The target is 4a-hydroxytetrahydrobiopterin dehydratase from Vigna.

Target sequence: MAASHRSLTRLTDKKCVPCNLKELRPMSEDSAQTLMPQVPEWSLVNDGGVMKLRRSWTVRTFSKGLDFFRIVSVLAESEGHHPDLHLVGWNNVTIEIWTHAVGGLTENDFILAAKIDKLDVLDLLRRKPSD

Starting minibinder: QNSKIKFRIELEAYVEIEGLRVTGSMTIYEDGNVVIRISARKSKPSPAKSYAKILSRFLDRFERDYNRVMAQ

The predicted pose of the binder on its target:
Amino acid sequence: MAASHRSLTRLTDKKCVPCNLKELRPMSEDSAQTLMPQVPEWSLVNDGGVMKLRRSWTVRTFSKGLDFFRIVSVLAESEGHHPDLHLVGWNNVTIEIWTHAVGGLTENDFILAAKIDKLDVLDLLRRKPSD
Amino acid sequence: QNSKIKFRIELEAYVEIEGLRVTGSMTIYEDGNVVIRISARKSKPSPAKSYAKILSRFLDRFERDYNRVMAQ
């Protein structure tokens, strides 16, 4: 893109709103799909009837997985939106994001996912053999 | 595969301002596999700590226990 433009709807430019606001409602699957292009590394999953965002990473060591969670926790605190964090088999990190108050997805889940993608965590991750 | 537990710890703490109960667990299995899960849910207020400080405390504890257990 050579032309200058502004995106007033980029997820990373937004701030999560408190989950207890009355106007927050679960997103339909169609609405969630419209936001997926901004978080393409995440999967939209249905876990027991609850729609969630899920992404996994492979870290270099167990300690790096814990460091990843430390970094995510600072972001989650600043946004007031808190993900589920899983570390399995010492090097598999999975983050799941959903809004408990509505039993599904809200824009906050996508905002947090997009901001997690911007975190400087490459040094924590194992590189793929073919990249 | 091997589901026999070698070590397990469960932790909980509360974030006063948001009324969150933060829970974390670590299970280490006899085959060396490990599972950590951390979540937060709405709950009654209790003595305050920030979410990030709670996570740091849980993760520091998991790291110490993991290193100790895996050195055995």

All structures and binding changes here are computed predictions, not laboratory measurements.

## Step 1

The binder swaps are Arg37 to Ser and Tyr51 to Trp. Arg37 hydrogen-bonds to target His86, while Tyr51, on the binder's helix, lies against target Ser73, Ala76, Glu77 and His82. Is binding better, worse or the same?

Prediction: Worse, so the starting design remains the parent, the best so far. Ser37 keeps the hydrogen bond but loses its packing. Trp51 also reaches target Pro83, yet contacts with target Val74 and Leu85 loosen, perhaps because of its bulk.

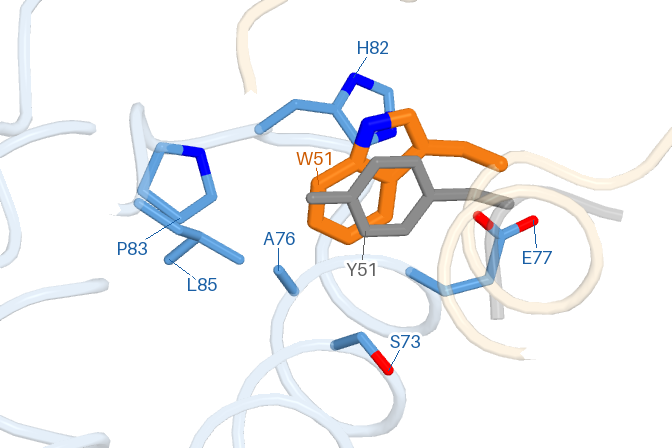
Tyr51 to Trp near target Ser73, Glu77 and His82, with the old side chain gray, the new orange and target residues blue. These views use one predicted model apiece and draw its polar contacts as dashes; only those that persist from model to model count as bonds in the text.

## Step 2

Ile5 to Val alters a binder loop and Asp65 to Glu its helix, both without steady target contact. Is this a gain or a loss?

Prediction: Seemingly neither. The new residues also lack steady contact, which probably explains it.

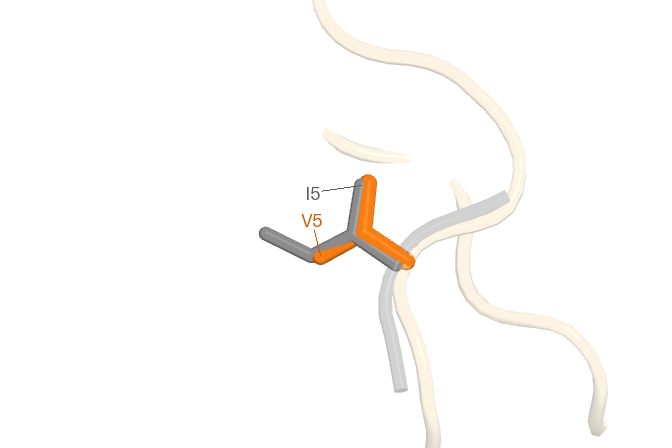
Ile5 to Val, with no target residue close enough to draw.

## Step 3

Binder Glu18 grazes target Gly80 and His82, and binder Ala52 meets target Ser73, Val74 and Glu77. Do Glu18 to Gln and Ala52 to Arg weaken or strengthen binding?

Prediction: Neither; it holds steady. Arg52 forms a salt bridge with target Glu77, possibly offset by binder Tyr51 losing its packing there.

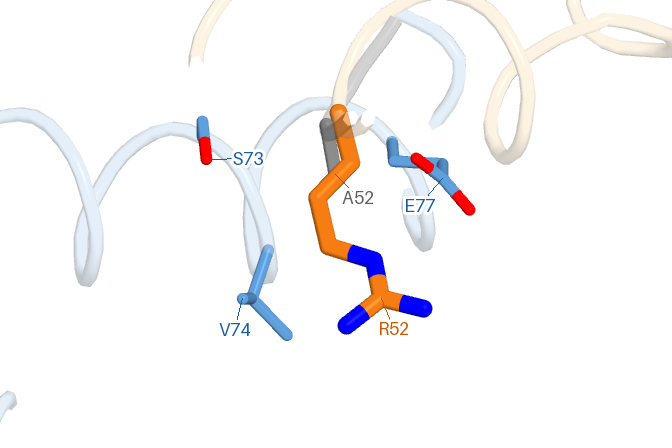
Ala52 to Arg beside target Ser73, Val74 and Glu77.

## Step 4

Binder Leu20 touches target His82, and binder Ile38 pairs its strand backbone with target Leu85. With Leu20 to Ala and Ile38 to Arg, would binding remain the same?

Prediction: No, it would fall sharply. No reliable binding arrangement emerges. A long, charged side chain may fit poorly beside the hydrophobic Leu85.

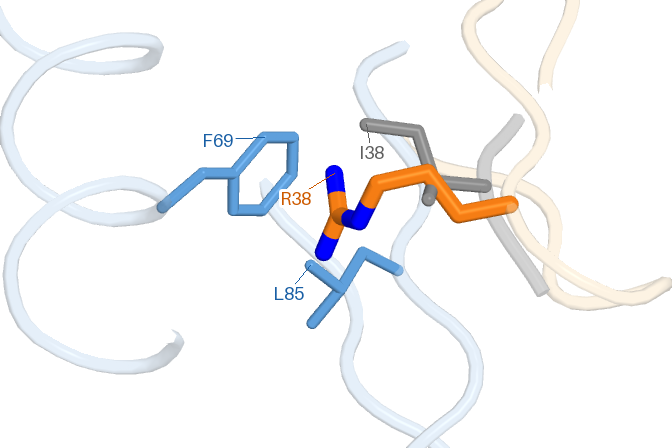
Ile38 to Arg, overlaid on the parent's pose near target Phe69 and Leu85.

## Step 5

Tyr51 to Thr removes the ring beside target Ala76, and Leu59 to Trp enlarges a helix residue touching target Phe69 and Arg70. Is the effect enhancing, neutral or detrimental?

Prediction: Strongly detrimental. Trp59 adds target Leu66 and Leu85, but Thr51 loses target Ser73 and Ala76. Lost packing or new crowding could be responsible.

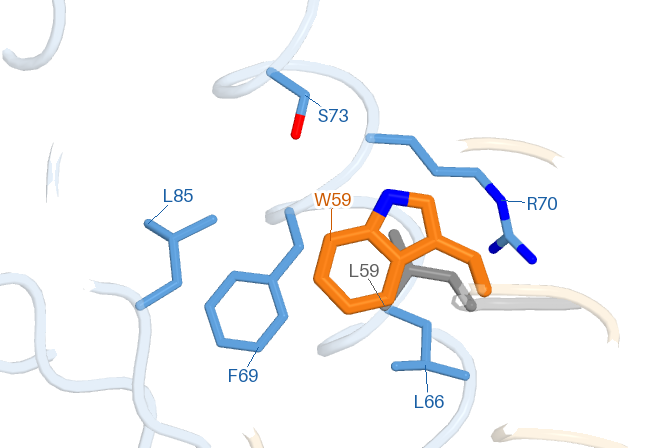
Leu59 to Trp among target Leu66, Phe69, Arg70 and Leu85.

## Step 6

Glu18 to Arg, Arg37 to Tyr and Leu59 to Met change residues by target His82, His86 and Phe69, respectively. How does binding compare with the parent's?

Prediction: About the same. Tyr37 trades its hydrogen bond for added packing against target Asp84, and Met59 reaches target Leu66. Both positions appear adaptable.

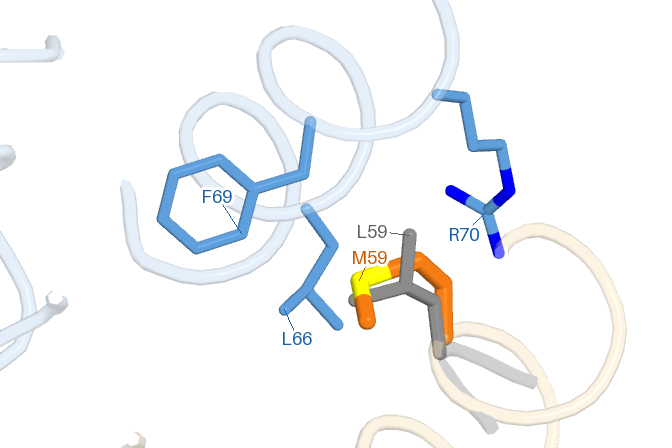
Leu59 to Met beside target Leu66, Phe69 and Arg70.

## Step 7

Ile38 to Tyr, Tyr51 to Gln and Tyr66 to Met replace partners of target Leu85, Ala76 and Phe62, respectively. Does binding gain or lose?

Prediction: Seemingly a large loss. The binder has no dependable placement, so contacts cannot single out a cause.

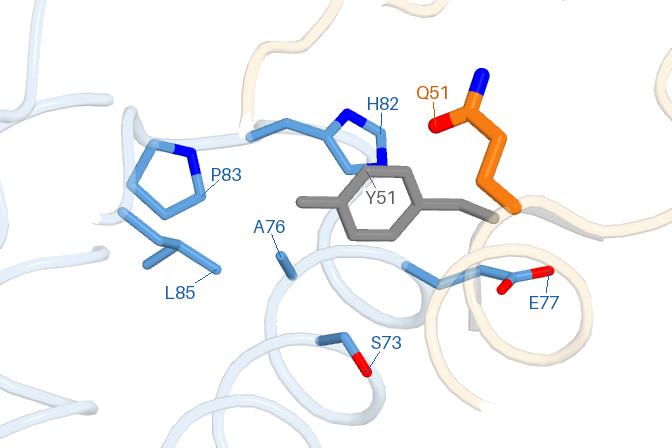
Tyr51 to Gln near target Ser73, Ala76, Glu77 and His82.

## Step 8

Binder Leu20 and Ala40 touch target His82, and binder Leu59 meets target Phe69 and Arg70. Do Leu20 to Phe, Ala40 to Leu and Leu59 to Phe weaken or strengthen binding?

Prediction: Neither. Phe20 leaves His82, Leu40 keeps it, and Phe59 adds target Leu66. These sites seem to accept larger hydrophobic groups without net benefit.

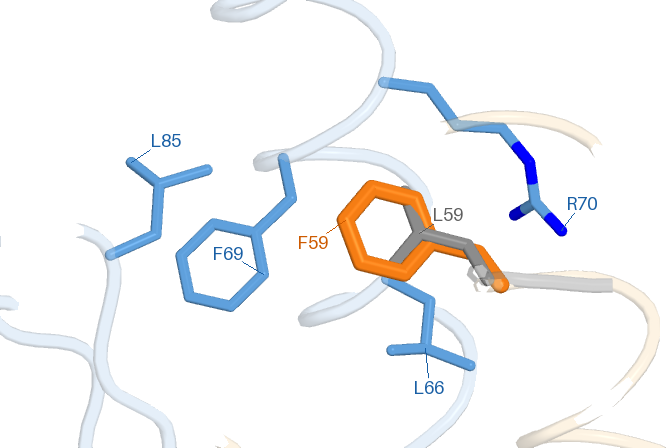
Leu59 to Phe among target Leu66, Phe69, Arg70 and Leu85.

## Step 9

Binder Leu20 rests on target His82, while binder Ser39 only brushes target Asp84. With Leu20 to Ser and Ser39 to Arg, would binding stay unchanged?

Prediction: No, it would increase, and this variant becomes the parent. Ser20 has no steady contact, Arg39 lies against Asp84, and binder Tyr51 gains a backbone hydrogen bond to target Glu77. Positive charge beside Asp84 may help, though neither swap is tested alone.

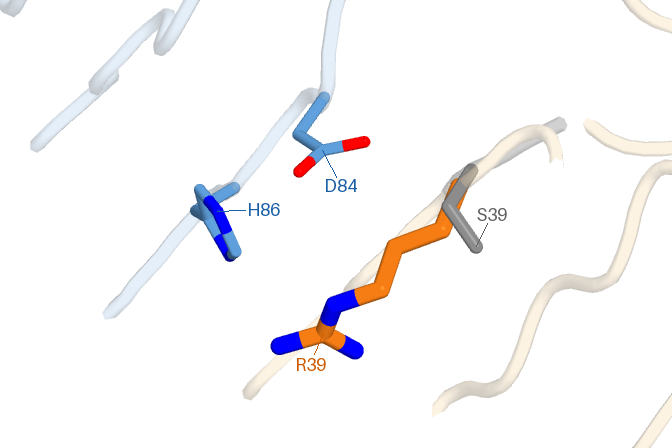
Ser39 to Arg beside target Asp84 and His86.

## Step 10

Binder Met26 skims target Phe62, while binder Tyr51 and Ala52 sit against target Ser73 and Glu77. Are Met26 to Leu, Tyr51 to Lys and Ala52 to Tyr together enhancing, neutral or detrimental?

Prediction: Detrimental. Leu26 and Lys51 lack steady contacts, and Tyr52 only grazes Glu77. This end of the binder's helix apparently loses its seat.

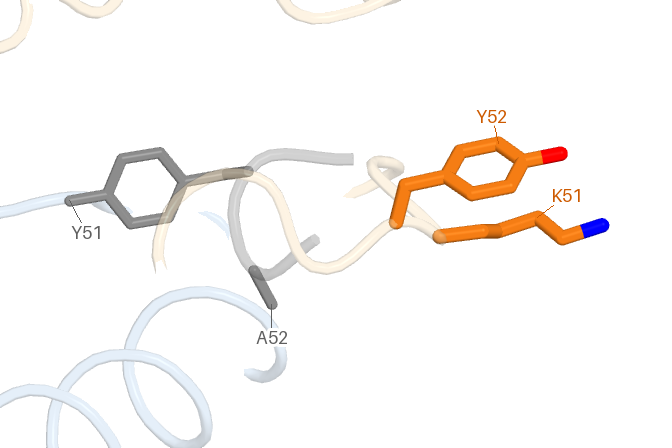
Ala52 to Tyr and Tyr51 to Lys, with the parent overlaid on the new pose and no target residue close enough to draw.

## Step 11

Binder Ile36 touches target Phe62 and pairs with target Leu87, binder Leu55 meets target Ser73, and binder Val15 has no steady partner. Is binding better, worse or the same with Val15 to Ile, Ile36 to Gln and Leu55 to Ala?

Prediction: Far worse. The binder shifts, Gln36 disengages, and Ile15 pairs with target Leu85. A polar residue beside Phe62 may disfavor the original strand pairing.

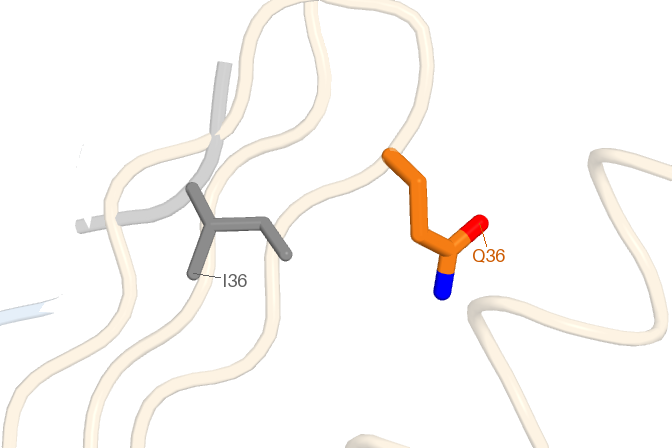
Ile36 to Gln, with the parent overlaid on the new pose and no target residue within drawing range.

## Step 12

Binder Arg39 touches target Asp84, while binder Ser20 and Lys42 lack steady contacts. Are Ser20 to Leu, Arg39 to Ser and Lys42 to Leu a gain or a loss?

Prediction: Seemingly a gain, giving a new parent. Leu42 settles against target His82, and binder Arg41 against target His100. Two swaps undo step 9, leaving Leu42 as the only difference from the start. Its nonpolar side chain probably suits the His82 ring better than lysine does.

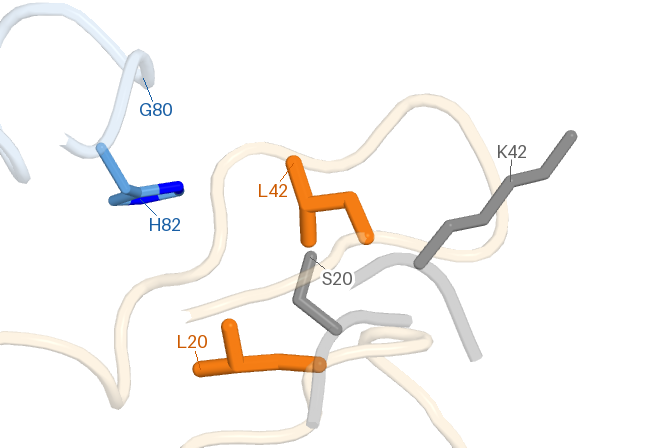
Lys42 to Leu and Ser20 to Leu near target Gly80 and His82, with the parent overlaid on the new pose.

## Step 13

Binder Tyr51 spans target Ser73, Ala76, Glu77 and His82, and binder Asp60 forms a salt bridge with target Arg70. Do Tyr51 to Lys and Asp60 to Glu weaken or strengthen binding?

Prediction: They weaken it greatly. Lys51 retains only His82, now with a hydrogen bond, while binder Ala40 and Leu42 lose that residue. The salt bridge also disappears, so both swaps may contribute.

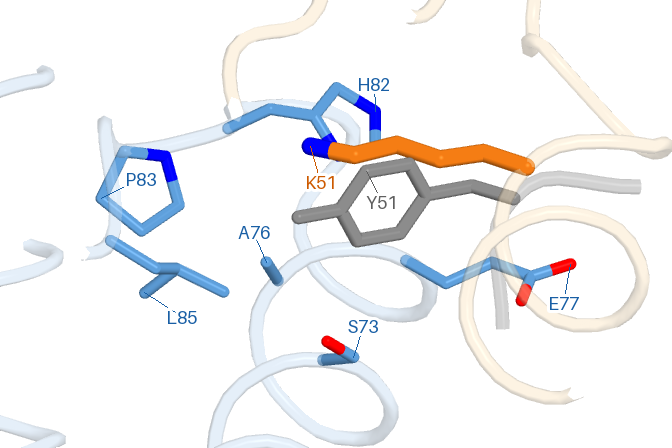
Tyr51 to Lys near target Ser73, Ala76, Glu77 and His82.

## Step 14

Arg37 to Phe changes a partner of target His86, while Tyr51 to Arg and Ala52 to Ser change partners of target Ser73 and Glu77. Would binding remain the same?

Prediction: No, it would decrease. Phe37 meets target Asp84 and His86, but Arg51 keeps only Glu77, which Ser52 hardly reaches. Reduced packing between the helices is a plausible cause.

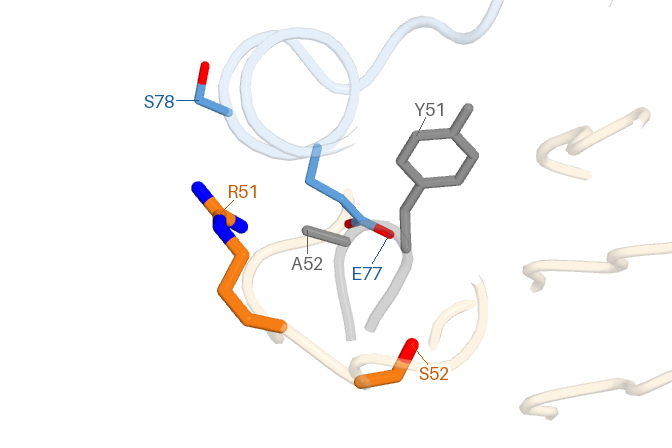
Tyr51 to Arg and Ala52 to Ser near target Glu77 and Ser78, with the parent overlaid on the new pose.

## Step 15

Binder Arg37 hydrogen-bonds to target His86, and binder Ser56 has no steady partner. How would you classify Arg37 to His with Ser56 to Asp?

Prediction: Neutral. His37 preserves the His86 contacts, and Asp56 forms a salt bridge with target Arg70. That bridge may merely repay the cost of shedding water.

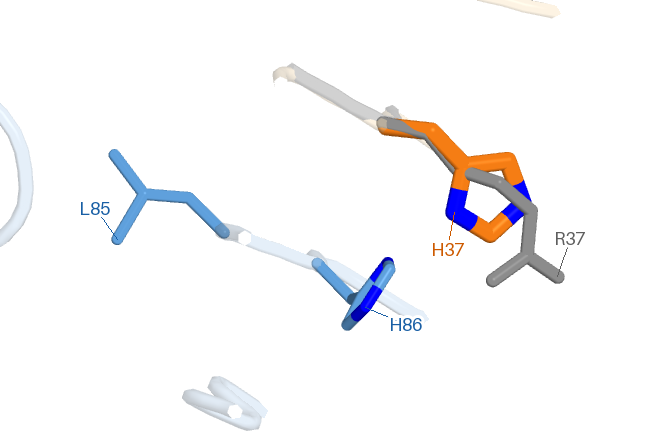
Arg37 to His beside target Leu85 and His86.

## Step 16

Val35 to Trp, Ile38 to Trp and Leu42 to Thr alter strand residues that meet target Val88, Leu85 and His82, respectively. Is binding better, worse or the same?

Prediction: Much worse. All three keep their partners, but binder Arg37 loses its hydrogen bond and binder Tyr51 its packing against target Ala76 and Glu77. The bulky rings may distort the neighboring fit.

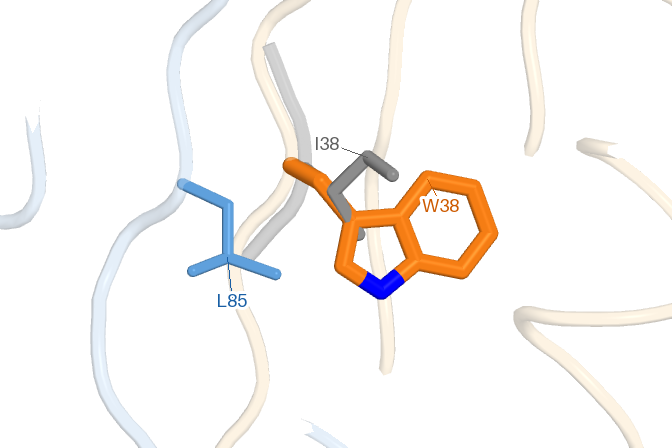
Ile38 to Trp beside target Leu85.

## Step 17

Binder Ile36 meets target Phe62 and Leu87, binder Arg41 hydrogen-bonds to target His100, and binder Lys49 brushes target Glu77. Are Ile36 to Val, Arg41 to His and Lys49 to Trp a gain or a loss?

Prediction: Seemingly a wash. Val36 keeps both contacts, probably because it is also branched and hydrophobic. His41 and Trp49 only graze the target.

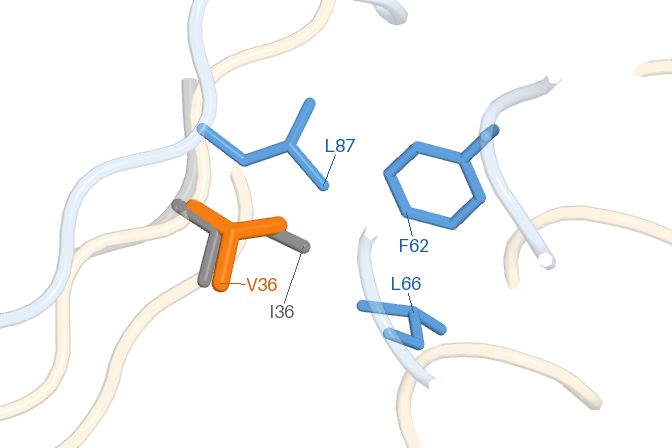
Ile36 to Val near target Phe62, Leu66 and Leu87.

## What the target wants

The best design comes from step 12. It carries only Lys42 to Leu and is predicted to bind far better than the start.

Final sequence: QNSKIKFRIELEAYVEIEGLRVTGSMTIYEDGNVVIRISARLSKPSPAKSYAKILSRFLDRFERDYNRVMAQ

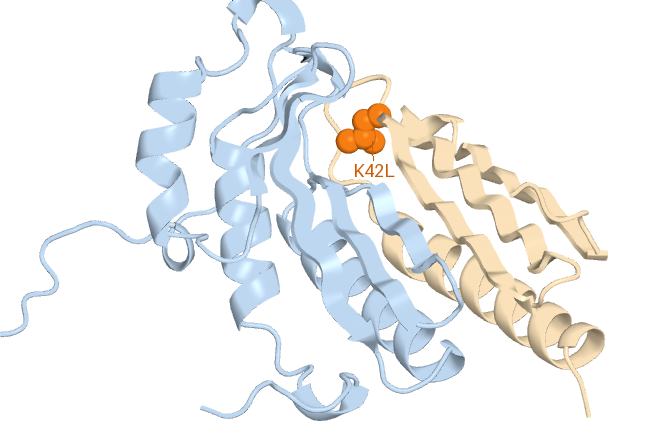
The final complex, with the target pale blue, the binder pale orange and the Lys42 to Leu side chain as orange spheres.

The predictions favor a binder strand whose Val34, Ile36 and Ile38 pair backbones with target Gly89, Leu87 and Leu85. They prefer modest, branched hydrophobic side chains at binder positions 36 and 38, and leucine at 42 against target His82.

On the binder's helix, they favor Tyr51 across target Ser73, Ala76, Glu77 and His82. Every variant replacing it fares worse, although each carries other swaps. Binder Ala52, Leu55, a hydrophobic residue at 59 and Tyr66 extend the modelled packing, while binder Asp60 and Glu63 supply negative charge beside target Arg70.

Binder positions 37 and 59 tolerate several side chains, and added salt bridges bring no clear predicted gain. Judging from combined swaps, the predictions favor keeping Tyr51 and avoiding polar glutamine at 36 and bulky or charged residues at 38.